Engineer: The target is an ATP-dependent RecD2 DNA helicase OB-fold domain-containing protein from Lactobacillaceae, possibly a single domain of it: MTGVVKRVTFADGFFRILEVMVLTTDLPWSQPMITVTGPVGTVSEGQVYRFVGYLTTNRRYGAQMVARFSEAVAN

The starting nanobody, numbered sequentially along its chain, is: QVQLVESGGGLVQPRGSLRLSCAASGFTRPILARSWYRQAPGKEREMVSTIVLIADYINYSDSVKGRFTISRDNAKNTVYLHMNSLKPEDTAVYYCNAVSREGKPWGQGTQVTVSS

Folding the sequences together gives this model.
């Protein structure tokens, strides 16, 4: 999934909770925004990243992407 | 109104144990993460432990690893800090904190005193 990081909601060590505007994805996701969680390291708000991971759904917290890593995308 | 209320502090002997509780109320958005901090007199507030509620992530400061455990009860909207093998250096006011899209509120704190 490739998207723009709109907000870094939480950071601790390498772990992040992010709000991402979706640009392109092969995930079964049709909404404009997605929550990304995982040890993705430092990311900058307003920048484009490629995230690798999977979707998870929780009755309490809703759907999110669990990312194992991210990489900056030149644009 | 968003509130965090700590309880369970007190006076305890060295090598003793305590369980702190932090009950959350008044949140209209899901809480994403909960943390415990502490502040001893004359020192800056420091992180003790963090649990992310929407993911599989728990962290501890090096000074408490192996002695303290953070846990949660989602039904009660409460997190706990289980403190074991307490030392005089653990004497501080313990604060809980929550992260949501609404903000990062703090509790008022609970005193923990470890003395002979």

Analyst: All structures and binding effects here are computed predictions, not laboratory measurements.

Engineer: The first step is N59R in the binder's CDR2, where the asparagine hydrogen-bonds to target D12. Is the variant predicted to bind more strongly?

Analyst: No, it appears comparable, so the starting design remains the incumbent. The arginine rests against D12 and forms a salt bridge with it. Charge pairing may gain little over the existing hydrogen bond once a long, flexible side chain has to be held still.

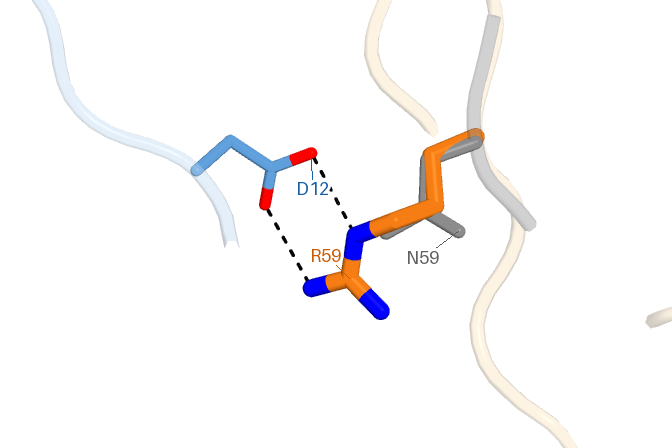
Close-up of N59R near target D12, with the old side chain gray, the new one orange and target residues blue. Throughout, dashed lines are the polar contacts of just the one model drawn; some don't hold up in repeat predictions, and the text doesn't count them.

Engineer: Next come L32N in CDR1 with L53Y and Y57H in CDR2. L32 touches target I17, L53 touches target Y61, and Y57 lies against target D12 and F15, hydrogen-bonding to D12's side chain and backbone. Is this variant modelled as a worse binder than the incumbent?

Analyst: Yes, far worse, and it is dropped. No reliable bound arrangement emerges. Disturbing hydrophobic contacts and hydrogen bonds together may be too much, but I cannot single out a substitution.

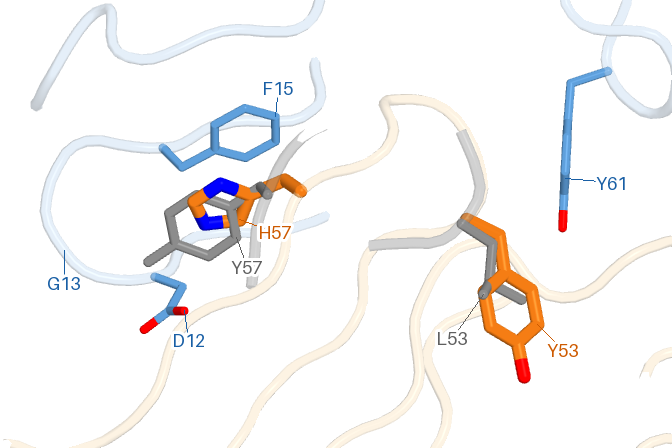
Close-up of Y57H and L53Y with target D12, G13, F15 and Y61.

Engineer: A33 in CDR1 sits against target F10. What is the expected affinity change for A33V?

Analyst: An increase, and A33V becomes the incumbent. Valine keeps the F10 contact, and its extra methyl groups probably fill the space beside the ring better. The gain comes even though binder L32 eases away from target I17 and binder V99 from F10.

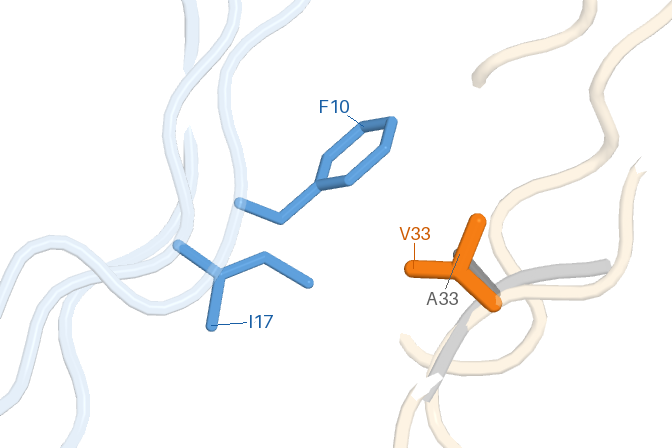
Close-up of A33V with target F10 and I17.

Engineer: Now P30A in CDR1, with T50S and I54L in CDR2. P30 touches target Y61 and T50 touches target F10. I54 lies against target I17, T37 and Y61, with a backbone hydrogen bond to Q64. Do these weaken or strengthen the predicted grip?

Analyst: They weaken it greatly, so the incumbent stays. The variant cannot be placed on the target with confidence. Trimming two side chains and moving the branch point of another could spoil a close fit, though their shares are unknown.

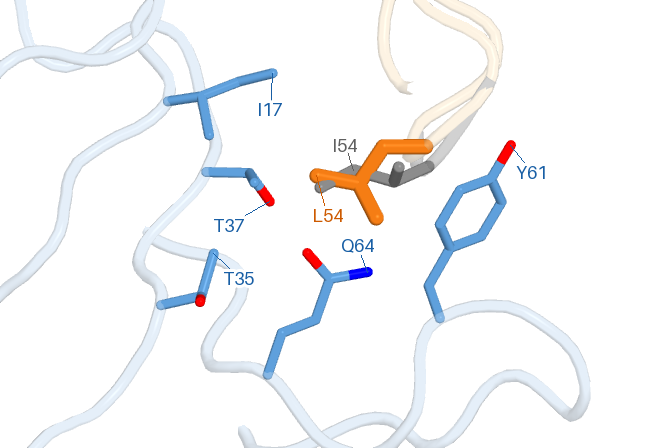
Close-up of I54L with target I17, T35, T37, Y61 and Q64.

Engineer: G103 in CDR3 makes no lasting contact with the target. Is G103I predicted to improve on the incumbent?

Analyst: No, it is roughly equal and is not kept. Isoleucine makes no lasting contact either, so the added bulk apparently has nothing on the target to engage.

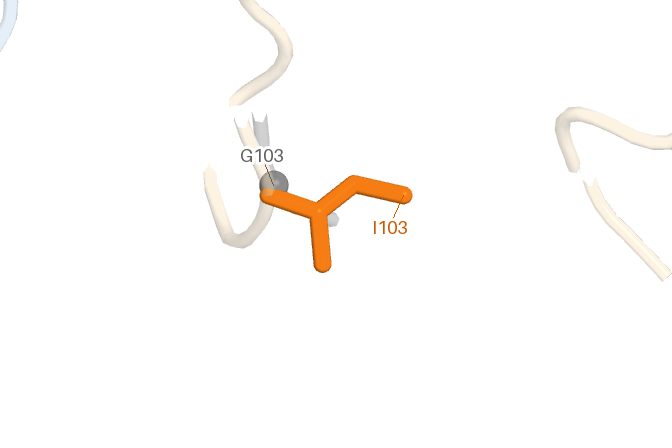
Close-up of G103I, with no target residue near enough to be drawn.

Engineer: Consider P30A and L32H in CDR1 with A55S in CDR2. P30 meets target Y61, L32 now only grazes target T9 and I17, and A55 sits against target F15. Is this variant predicted to bind more strongly?

Analyst: No, it appears to bind much more weakly and is set aside. Its position on the target is uncertain. Histidine and serine bring polar groups toward hydrophobic surface, a plausible cost, but their effects cannot be separated from losing the proline.

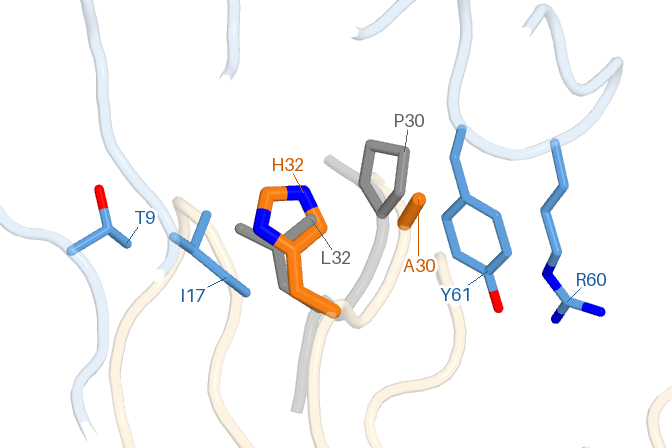
Close-up of P30A and L32H with target T9, I17, R60 and Y61.

Engineer: Take A55V alone, at that same contact with target F15. Is its predicted binding worse than the incumbent's?

Analyst: Yes, far worse, and alanine stays. No dependable complex emerges. Valine is hydrophobic too, so I infer that there is too little room beside F15, or that the loop resists a branched residue. The substitution that helps at binder position 33 does not transfer here.

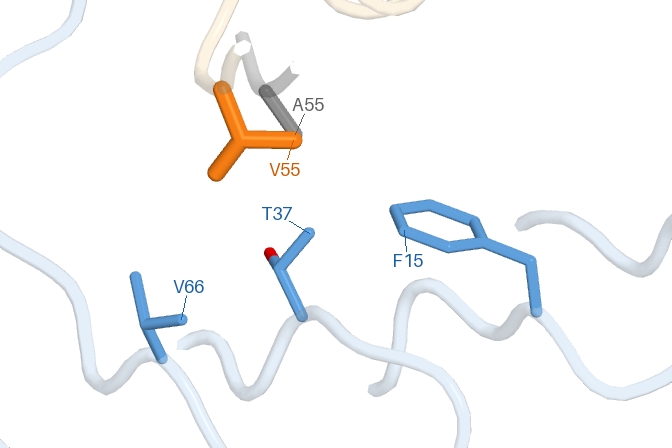
Close-up of A55V with target F15, T37 and V66.

Engineer: S100 in CDR3 has no persistent target contact. What affinity change is expected for S100T?

Analyst: An increase, so S100T joins A33V in the incumbent. Threonine only brushes target R7, but neighboring binder R101 gains a backbone hydrogen bond to R7. The branched side chain may steady CDR3 in a shape that allows this bond.

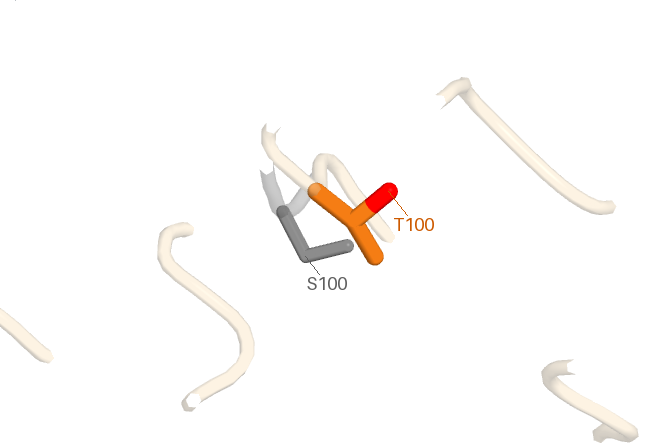
Close-up of S100T, with no target residue near enough to be drawn.

Engineer: I54 in CDR2 touches target I17, T37 and Y61, and has its backbone hydrogen bond to target Q64. Does I54V weaken or strengthen the modelled grip?

Analyst: It weakens it sharply, and isoleucine is retained. Valine keeps Y61 and the Q64 bond but loses I17 and T37. It is just one carbon smaller, which suggests that the reach of isoleucine matters on this part of the target's strands.

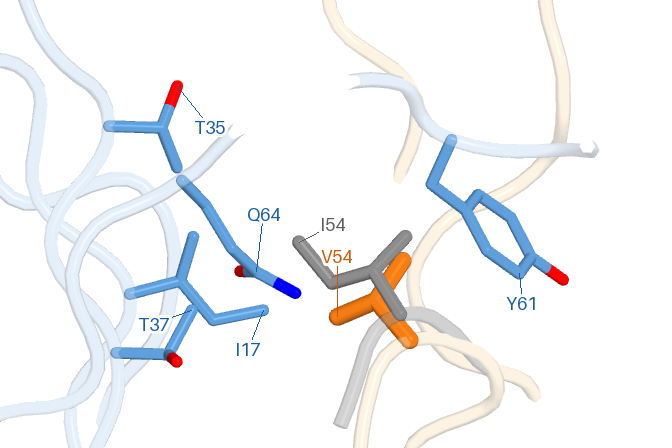
Close-up of I54V with target I17, T35, T37, Y61 and Q64.

Engineer: Next are R29L and R34M in CDR1 with R101P in CDR3. Neither R29 nor R34 contacts the target steadily. R101 has a salt bridge with target E19, a hydrogen bond to T35 and the backbone bond to R7. Is this a predicted improvement?

Analyst: No, it is a step backward, and the incumbent holds. L29 and M34 make no steady contacts either, while P101 merely skims R7. Proline has neither a charge nor a backbone NH, so losing R101's polar bonds is the likeliest cause, although that substitution is not isolated.

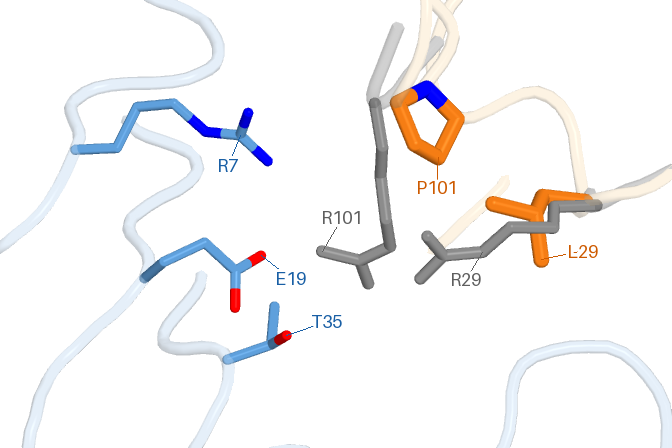
Close-up of R101P and R29L with target R7, E19 and T35.

Engineer: Y57 in CDR2 hydrogen-bonds to target D12 and lies against both D12 and F15. Is Y57E predicted to bind more strongly?

Analyst: No, it appears to bind far more weakly and is discarded. Glutamate touches F15 but loses D12, whose negative charge probably repels it. The interface also shifts. Binder I31 and L32 gain contacts with target Y61, and binder I54 with Q64, while binder V52, I54 and A55 lose target F10, T37 and F15, respectively.

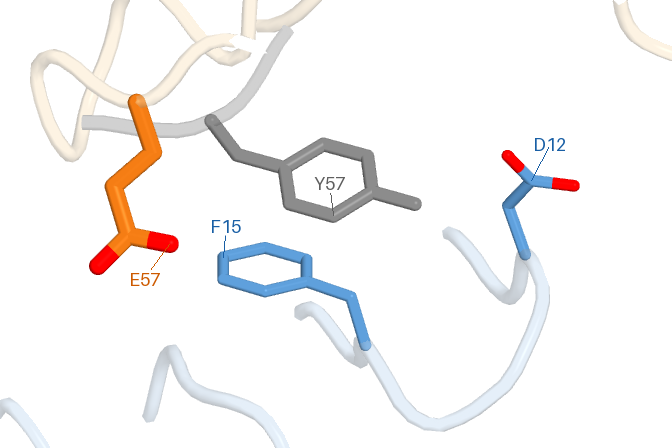
Close-up of Y57E with target D12 and F15.

Engineer: P30 in CDR1 rests against target Y61. Is P30V expected to bind worse than the incumbent?

Analyst: No, it is about equivalent, and proline stays. Valine makes no steady target contact, and binder framework residue N74 loses its contact with target R60. Those contacts seem to contribute little in this design.

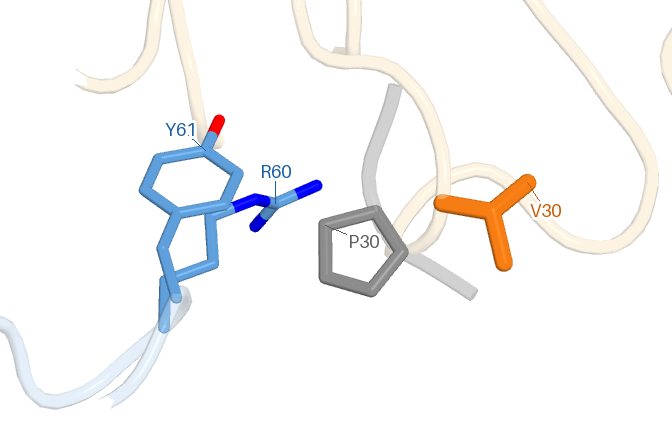
Close-up of P30V with target R60 and Y61.

Engineer: Now L32Y in CDR1, with V52T and L53R in CDR2. L32 lightly touches target T9 and I17, V52 sits against target F10 and F15, and L53 meets target Y61. What is the expected affinity change?

Analyst: A large decrease, so none is carried forward. No trustworthy binding geometry is found. Tyrosine may crowd the interface, threonine puts a hydroxyl against aromatic rings, and arginine adds charge near target R60. Any of these could contribute.

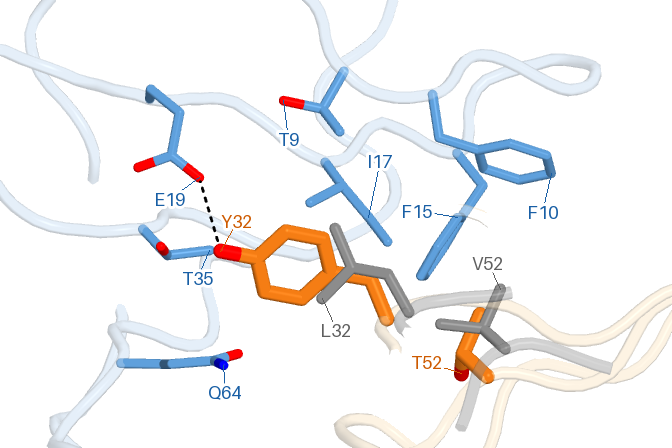
Close-up of L32Y and V52T with target T9, F10, F15, I17, E19, T35 and Q64.

Engineer: Take Y57H by itself, replacing the tyrosine that bonds to target D12 and touches F15. Does it weaken or strengthen the predicted grip?

Analyst: It weakens it, though less than glutamate does, and tyrosine stays. Histidine keeps F15 but loses the D12 contact and hydrogen bonds. Both replacements are shorter than tyrosine, which seems to be valuable because it can lie against F15 and still reach D12.

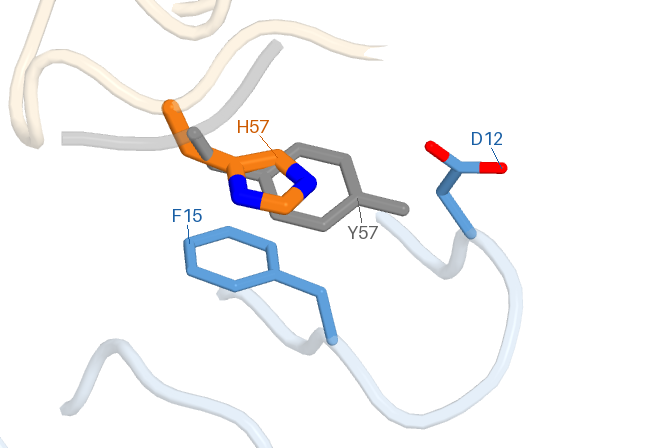
Close-up of Y57H with target D12 and F15.

Engineer: Next are I31P in CDR1, T50I in CDR2 and G103I in CDR3. I31 grazes target Y61, T50 touches target F10, and G103 has no steady contact. Is this variant predicted to improve on the incumbent?

Analyst: Yes, it is an improvement, and all three enter the incumbent. P31 makes a backbone hydrogen bond to Y61, I50 lies against F10 and target D12, and I103 still has no steady contact. Binder P30 gains target R60 and binder L32 settles against target I17 and Y61, though binder I54 loses target T37.

Proline may set the shape of CDR1, and isoleucine may cover F10 better than threonine. G103I alone made little difference earlier, which points toward the other two without separating them.

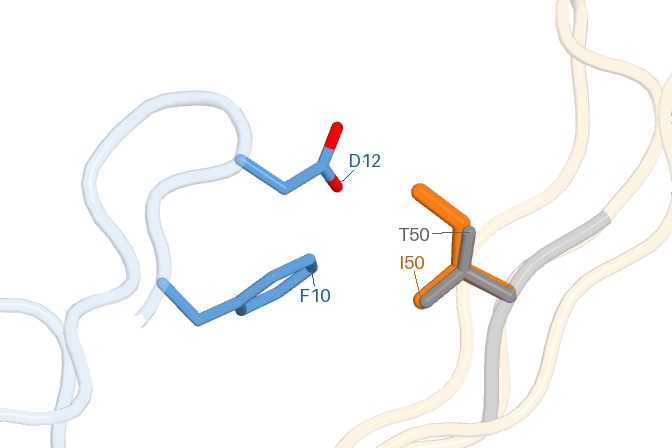
Close-up of T50I with target F10 and D12.

Engineer: V33 in CDR1 sits against target F10. Is V33M predicted to bind more strongly?

Analyst: No, it appears to bind far more weakly, and valine stays. The variant has no convincing placement on the target. Since valine does better than both alanine and methionine, the space beside F10 probably suits a compact side chain and cannot take a long one.

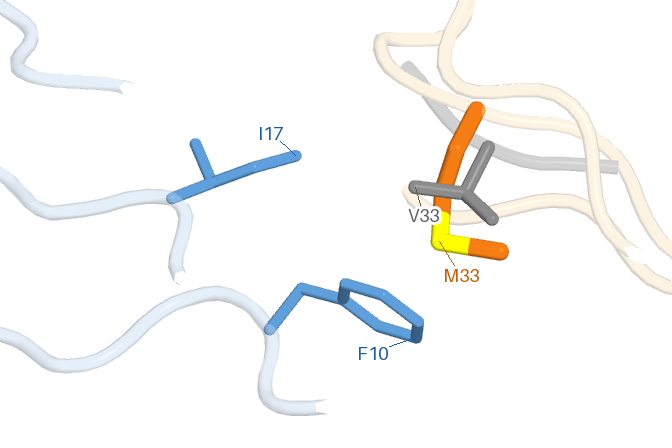
Close-up of V33M with target F10 and I17.

Engineer: Which design is best overall?

Analyst: The one carrying I31P, A33V, T50I, S100T and G103I. It is predicted to bind far better than the start, with moderate confidence in its interface. Its sequence is: QVQLVESGGGLVQPRGSLRLSCAASGFTRPPLVRSWYRQAPGKEREMVSIIVLIADYINYSDSVKGRFTISRDNAKNTVYLHMNSLKPEDTAVYYCNAVTREIKPWGQGTQVTVSS

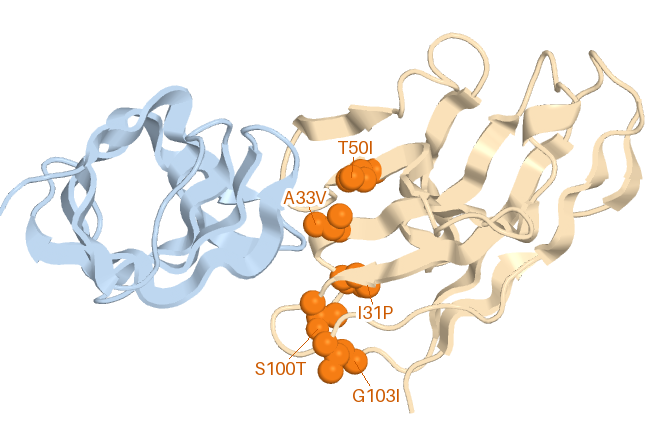
The whole final complex, with the target pale blue, the binder pale orange and side chains that differ from the start as orange spheres.

Engineer: What does this target want from a binder?

Analyst: The predictions favor closely sized hydrophobic side chains on the target's strands. Binder V33, I50 and V52 meet target F10, while V52 and a small A55 meet F15. Binder L32 and a full-length I54 span target I17 and Y61, with L53 also against Y61.

Polar bonds accompany that patch. Binder Y57 and N59 hold target D12, and binder R101, beside the favored T100, engages target R7, E19 and T35. The backbones of binder P31 and I54 bond to target Y61 and Q64, respectively, and framework N74 and N77 bond to target R60.

The predictions argue against methionine at binder position 33, valine at 54 or 55, and shorter or acidic residues at 57. Less certainly, since the evidence comes from combined substitutions, they disfavor polar groups in the hydrophobic patch and proline in place of R101.